Mutating a helical minibinder against a Neisseriaceae DUF3168 protein

The starting design was a 79-residue minibinder that sat with its second and third helices against a DUF3168 domain-containing protein from Neisseriaceae. All structures and binding outcomes here came from computation, and none was measured experimentally.

Target, possibly one domain of the full protein: MIEQVLIKQIKADLPNLPIYHDFAPPKAKPPLMILSRVGGAGHRFLERKGAYEVRVQISVWAIERIQAVQLSRQIEQSLFRLPELSSNGATVAVHDVDTDWRGMRQDFLIFEQS

Starting binder: SETFLDVAREAARYARSRGGYSPAFVRLLAFVAKLAKEAGDDLDLNRAILRHAQNAVEKHGVDPAPFESFFSRMQRLSQ

In silico complex, binder last:
């Protein structure tokens, strides 16, 4: 499962960063990372050949913008070690109004082999 | 005649043998050749594989010029 591949790679380079699938628990504290599988164009056809092009969204959250930016760069650099992954678009700064956390969000395209 | 897989493997060999390319880039093109082998003559999958290779050149800051012929041939073979 491609999510496990991504999580293992990031934990190898950033072992102290909590990583959550889909959403962080209510009491989670930043810095933290959230990983979600999101839809992508044309992926139906790849299912028949035992390889899938999957789109994953990664967001990292921190109290301060500078830390969120630094962590997002470290995450991307770690993921660049994976040959099956490329980035899909620019990193976007986001703000969570409920927690006042600063986030950096980026999508990635990954070939998942069955 | 020349196949999409033949060109993908030629590009991977070029990057591996030339020197001056990062290990991550060399591994990515080797992975492209592996995907091409699995895809056979599936044109939709071959187009996605080509896009992955083109993205790698951009993301790793590699000079695109040596790879233009490989990618042009792969594009024609995926139509």
């Amino acid at each position: 499962m491609i999510e496990q591949v991504l999580i293992k790679q990031i934990k190898a380079d950033l072992p102290n960063l909590p990583i959550y699938h889909d959403f962080a628990p209510p009491k989670a504290k930043p810095p933290l990372m959230i990983l979600s599988r999101v839809g992508g164009a044309g992926h139906r056809f790849l299912e028949r050949k035992g390889a899938y092009e999957v789109r994953v969204q990664i967001s990292v959250w921190a109290i301060e913008r500078i830390q969120a930016v630094q962590l997002s760069r470290q995450i991307e650099q770690s993921l660049f070690r994976l040959p099956e992954l490329s980035s899909n678009g620019a990193t976007v700064a986001v703000h969570d109004v409920d927690t006042d956390w600063r986030g950096m969000r980026q999508d990635f395209l990954i070939f998942e082999q069955s | 005649s020349e196949t999409f897989l033949d060109v993908a493997r030629e590009a991977a060999r070029y990057a591996r043998s030339r020197g001056g390319y990062s290990p991550a880039f060399v591994r990515l093109l080797a992975f492209v050749a592996k995907l091409a082998k699995e895809a056979g003559d599936d044109l939709d999958l071959n187009r996605a594989i080509l896009r992955h290779a083109q993205n790698a050149v951009e993301k790793h800051g590699v000079d695109p010029a040596p790879f233009e012929s490989f990618f042009s041939r792969m594009q024609r073979l995926s139509q």

On binder helix 2, L28, F31 and L35 covered a patch around target P83 and F111, while K34 and E38 hydrogen-bonded to target Q113. On helix 3, L45 rested against target L46, and H52 hydrogen-bonded to the backbone of target P83. Binder R51 and K59 formed salt bridges with target E53 and E76, respectively. Below, mutations are always in the binder, and the parent sequence means the best design so far.

1. When A48→I was introduced, the prediction was looser binding. The helix 3 alanine had only grazed target E53 and F111, and the mutant could not be placed reliably. A bulky, branched side chain may have needed more room than this site offered.

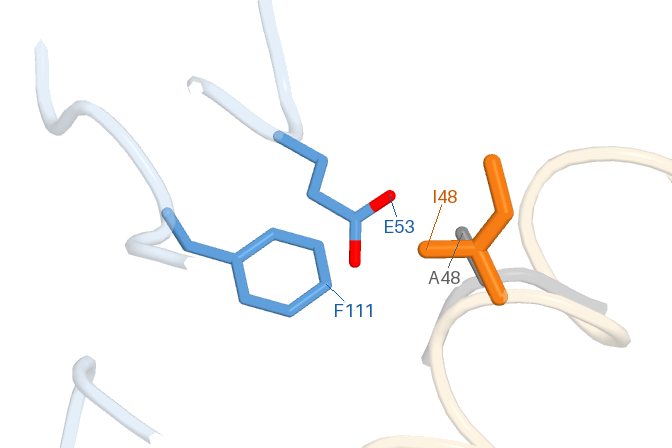
A48→I beside target E53 and F111, with the old side chain in gray, the new one in orange and target residues in blue. Each close-up shows one of several predicted models, with close polar atoms joined by dashes; the text counts only contacts that most of the models share.

2. The computed binding call for N55→T was essentially no change. This helix 3 asparagine had lightly brushed target S86, so perhaps there was little to lose, although the mutant's pose was uncertain. The parent sequence was kept.

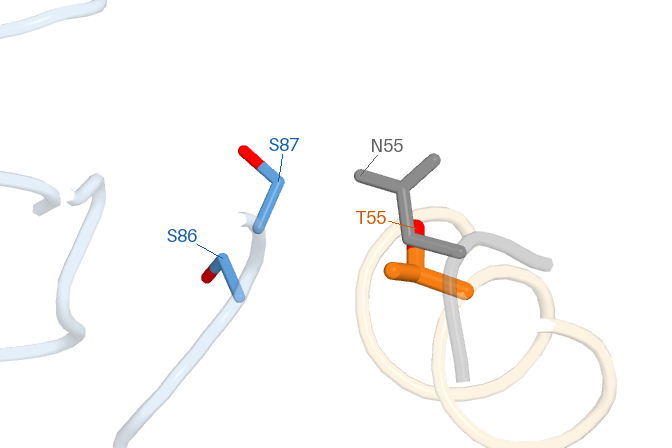
N55→T with target S86 and S87.

3. Between the parent sequence and the R27→F mutant, the better predicted binder was the parent. R27, on helix 2, had made only glancing contact with target R81 and P83. Those contacts did not explain the loss, and the phenylalanine had no dependable placement.

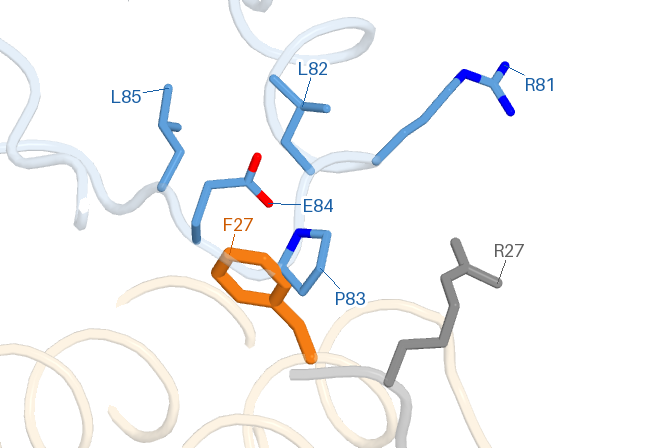
R27→F laid onto the earlier design's pose, with target R81 through L85.

4. Modelling of D42→E with H52→W placed the mutant below the parent sequence. Binder D42 lay in a loop with no stable partner, whereas H52 combined its hydrogen bond with packing against target E84, L85, S86 and F111. Tryptophan may have been too large there, but no clear pose emerged and neither mutation was tested alone.

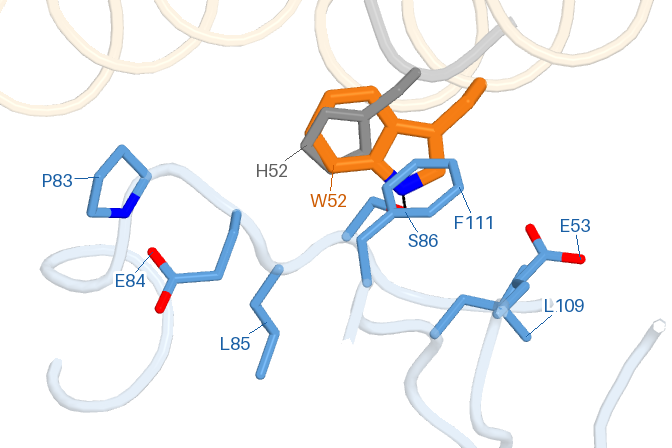
H52→W among target E53, P83 through S86, L109 and F111.

5. In the presence of L28→Y and D44→M, predicted binding appeared diminished. Binder L28 had leaned on target P83, and D44 on helix 3 had skimmed target F45. Either larger side chain could have disturbed the fit, and the uncertain pose did not show which.

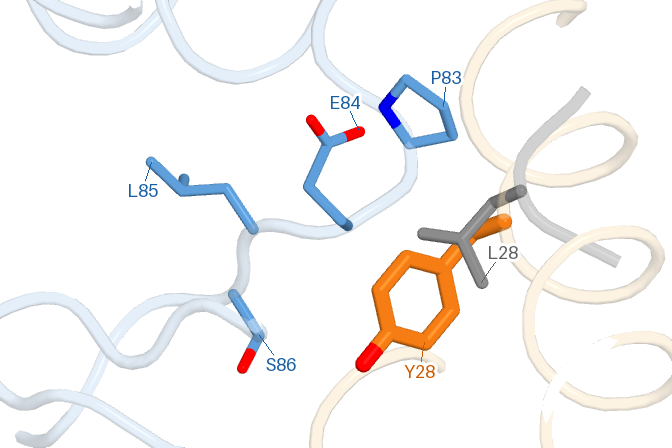
L28→Y with target P83 through S86.

6. With L35→F, the computed verdict for binding was impairment. The leucine had packed against target F111, while the mutant found no convincing position. Phenylalanine is also hydrophobic, so the loss suggested that shape mattered here, with a rigid ring fitting less well.

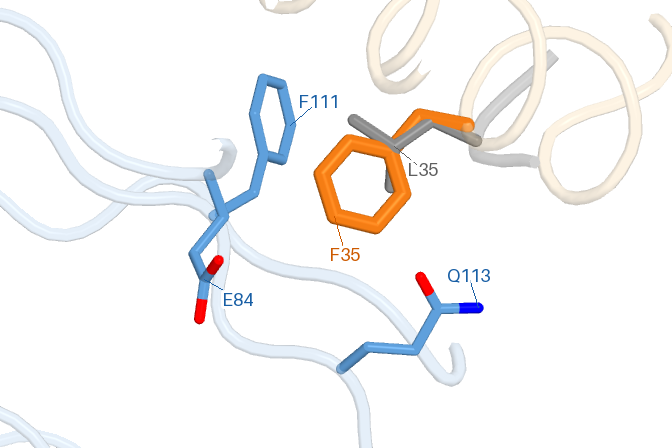
L35→F near target E84, F111 and Q113.

7. When A24→D was introduced, the model showed tighter binding. The helix 2 alanine had scarcely reached target F80, but aspartate packed against target R81 and formed a salt bridge with it, a plausible source of the gain. Elsewhere, binder K59 traded its salt bridge to target E76 for hydrogen bonds to the backbone of target F80, L82 and L85, and binder L45 lost its packing with target L46. This mutant became the parent sequence.

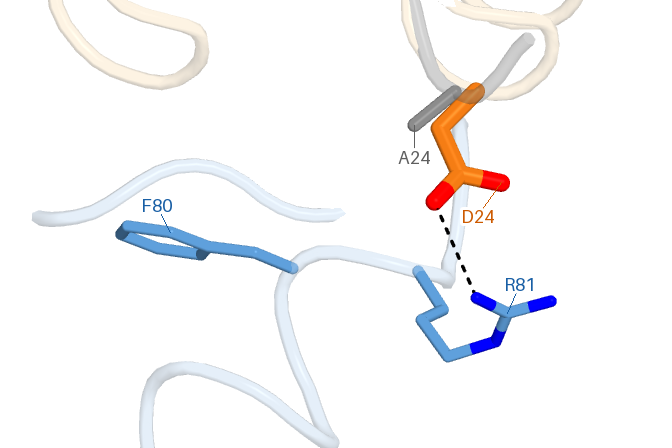
A24→D with target F80 and R81.

8. The predicted binding call for R51→Y with N55→T was a large loss. Binder R51 had paired with target E53, and N55 had just reached target S86 and S87. The new contacts were unresolved. Since N55→T had been about neutral in the earlier parent, replacing the flexible, charged arginine with a ring was the likelier cause.

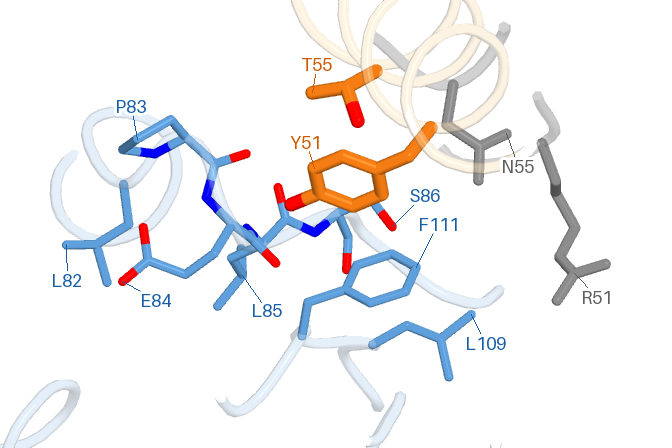
R51→Y and N55→T overlaid on the earlier design's pose, with target L82 through S86, L109 and F111.

9. Of the parent sequence and the mutant carrying F31→S and D44→N, the parent was by far the better predicted binder. The F31 ring had covered target P83, E84 and F111, while binder D44 only brushed target H43. The mutant had no trustworthy pose, but serine could hardly cover the same surface, making it the main suspect.

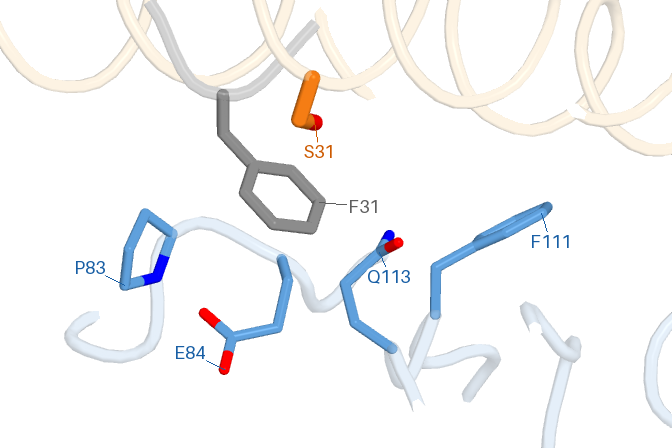
F31→S facing target P83, E84, F111 and Q113.

10. Modelling of L35→S with A48→I put the mutant far below the parent sequence, with no settled pose. Binder L35 had rested on target F111, and A48 had lightly met target H43, E53 and F111. A48→I had already been unfavorable alone, and exchanging leucine for a small polar residue probably added to the cost.

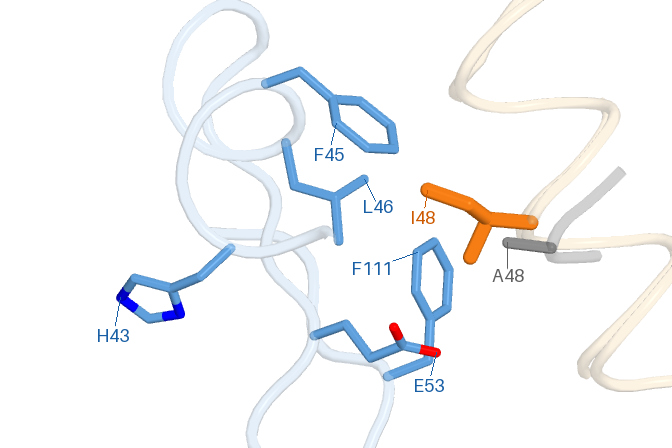
A48→I with target H43, F45, L46, E53 and F111.

11. With L45→S and H52→F present, computed binding appeared greatly diminished. Binder L45 had packed against target H43 and F45, and H52 still hydrogen-bonded to the backbone of target P83. A phenylalanine ring cannot make that bond, and serine offers little hydrophobic surface. Either could have mattered, as the mutant's placement was unclear.

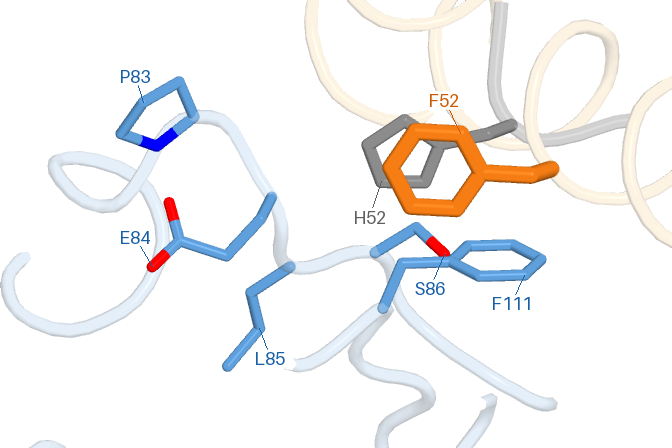
H52→F beside target P83 through S86 and F111.

12. For H52→N with K59→L, the predicted verdict was severe impairment. No reliable complex emerged. Asparagine is polar but lacks the ring that had lain against target E84 through S86 and F111. Leucine lacks the amino group with which K59 had bonded to the backbone of target F80, L82 and L85. Both losses may have contributed.

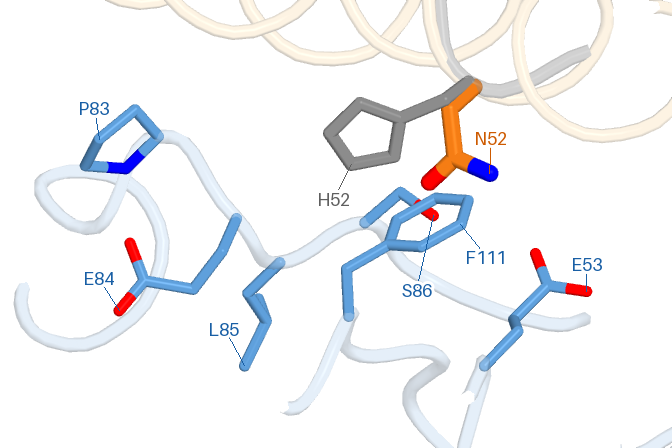
H52→N laid onto the earlier design's pose, with target E53, P83 through S86 and F111.

13. When R27→M was introduced, modelled binding loosened. Binder R27 had sat close to the likewise positive target R81, so removing its charge might have been expected to help. The contacts did not account for the result, and the methionine's position was uncertain.

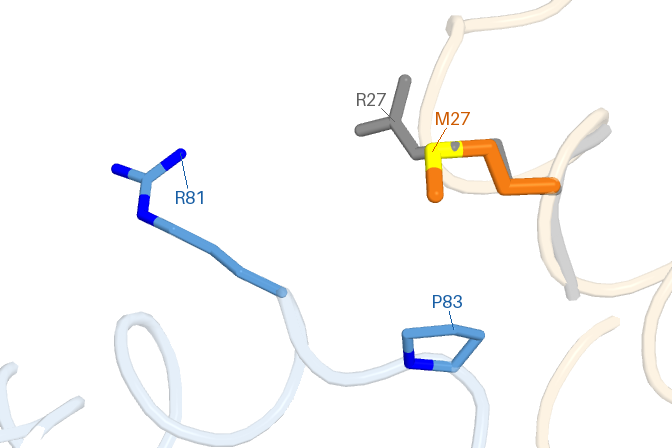
R27→M near target R81 and P83.

14. The computed call for F31→Q was a large loss of binding, with no well-defined pose. This mutant isolated position 31. Even a fairly long polar side chain failed to stand in for the ring, suggesting that the patch formed by target P83, E84 and F111 needed broad hydrophobic cover.

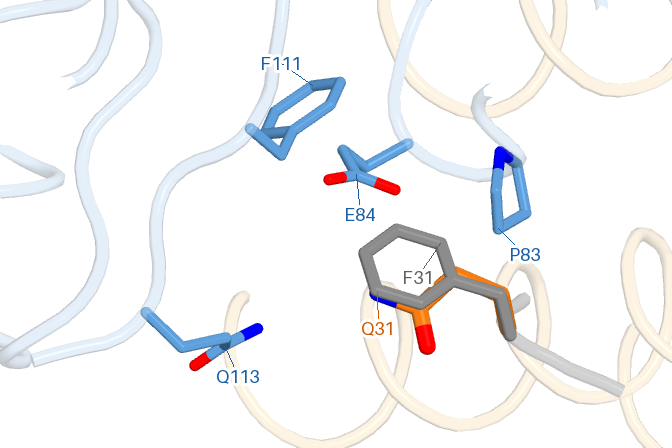
F31→Q with target P83, E84, F111 and Q113.

15. Between the parent sequence and the mutant with A39→G and I49→V, neither was clearly the better predicted binder. Glycine gave up the helix 2 alanine's packing against target F45, while valine on helix 3 grazed target F111 much as isoleucine had. Both positions seemed peripheral, and neither mutation was kept.

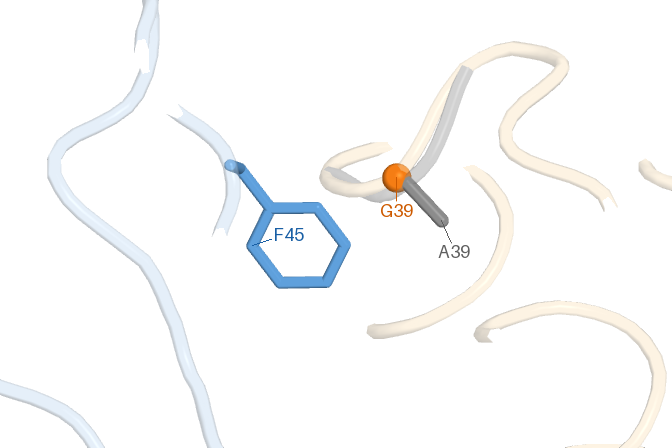
A39→G with target F45.

16. Modelling of R51→F with N55→L placed the mutant far below the parent sequence. The pair removed the charge facing target E53 and the amide near target S86 and S87, and left the pose in doubt. Hydrophobic side chains may have suited this polar stretch poorly, though their separate effects were unknown.

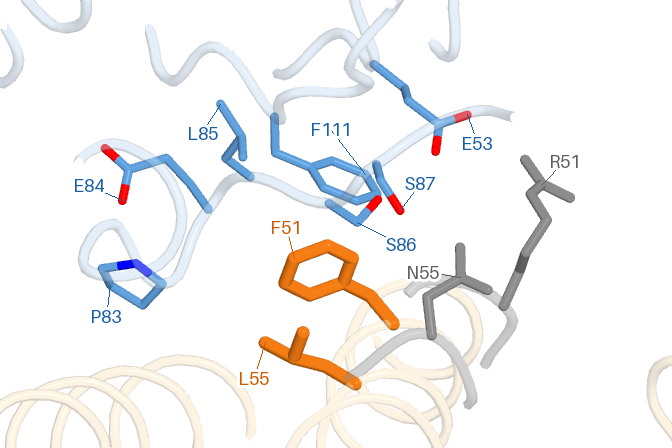
R51→F and N55→L overlaid on the earlier design's pose, with target E53, P83 through S87 and F111.

17. In the presence of E38→L and L45→A, predicted binding appeared enhanced. Binder position 38 exchanged its hydrogen bond to target Q113 for faint contacts with target L46, K49 and Q113. Binder A45 still packed against target F45, but no longer against target H43. The smaller residue may have let helix 3 settle better, but the contacts offered no clear explanation. Both mutations joined A24→D in the parent sequence.

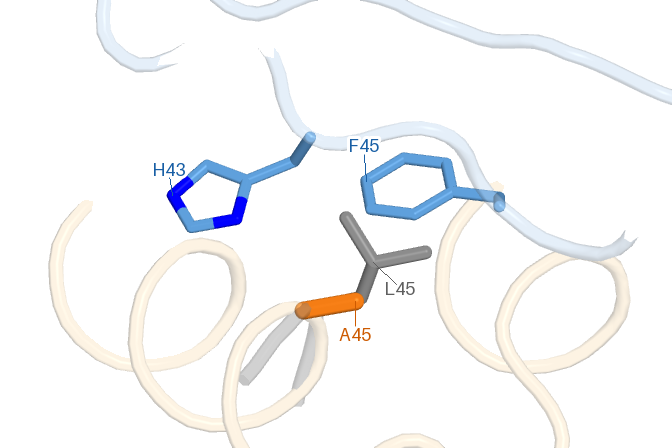
L45→A beside target H43 and F45.

18. With L28→S and A30→E, the computed verdict for binding was a large improvement. On helix 2, serine only skimmed target P83, where leucine had packed, and position 30 had no lasting contact before or after. On helix 3, N55 now packed against target S86 and hydrogen-bonded to the backbone and side chain of target S87, while binder R51 lost its salt bridge to target E53. The gain may therefore have come from a shift in seating, which could not be credited to either mutation alone. Both were kept.

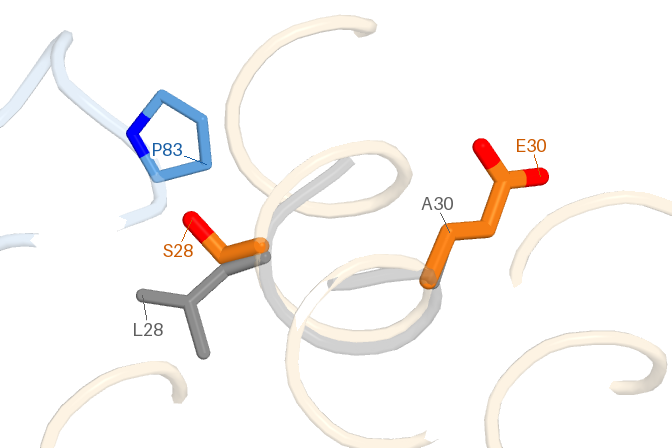
L28→S and A30→E with target P83.

The best design carried A24→D, L28→S, A30→E, E38→L and L45→A. It was predicted to bind far better than the start, with a confidently modelled interface.

Final binder: SETFLDVAREAARYARSRGGYSPDFVRSLEFVAKLAKLAGDDLDANRAILRHAQNAVEKHGVDPAPFESFFSRMQRLSQ

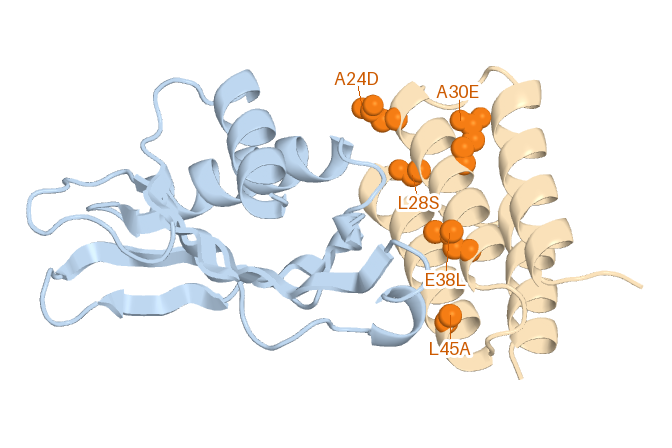
The whole final complex, with the target in pale blue, the binder in pale orange and side chains that differ from the start as orange spheres.

For this target, the predictions favored a hydrophobic center, with binder F31 over target P83, E84 and F111, and binder L35 against target F111. Beside it, they favored side chains able to hydrogen-bond to the target backbone: the compact polar ring of H52, the long amine of K59 and the amide of N55. Support for H52 and K59 came from contacts and double mutants only, and position 55 had tolerated threonine in the starting design.

Around that center, the predictions favored an acidic residue at binder position 24 facing target R81, and small residues at binder positions 45 and 48 against target F45. Binder K34 retained its hydrogen bond to target Q113. Binder R51 ended up hydrogen-bonded to target H43, so its polar reach may have mattered more than its original salt bridge. The models argued against a polar residue at 31, phenylalanine at 35, isoleucine at 48 and hydrophobic replacements for R27 and, less directly, against tyrosine or phenylalanine at 51 and any of the replacements tried for H52.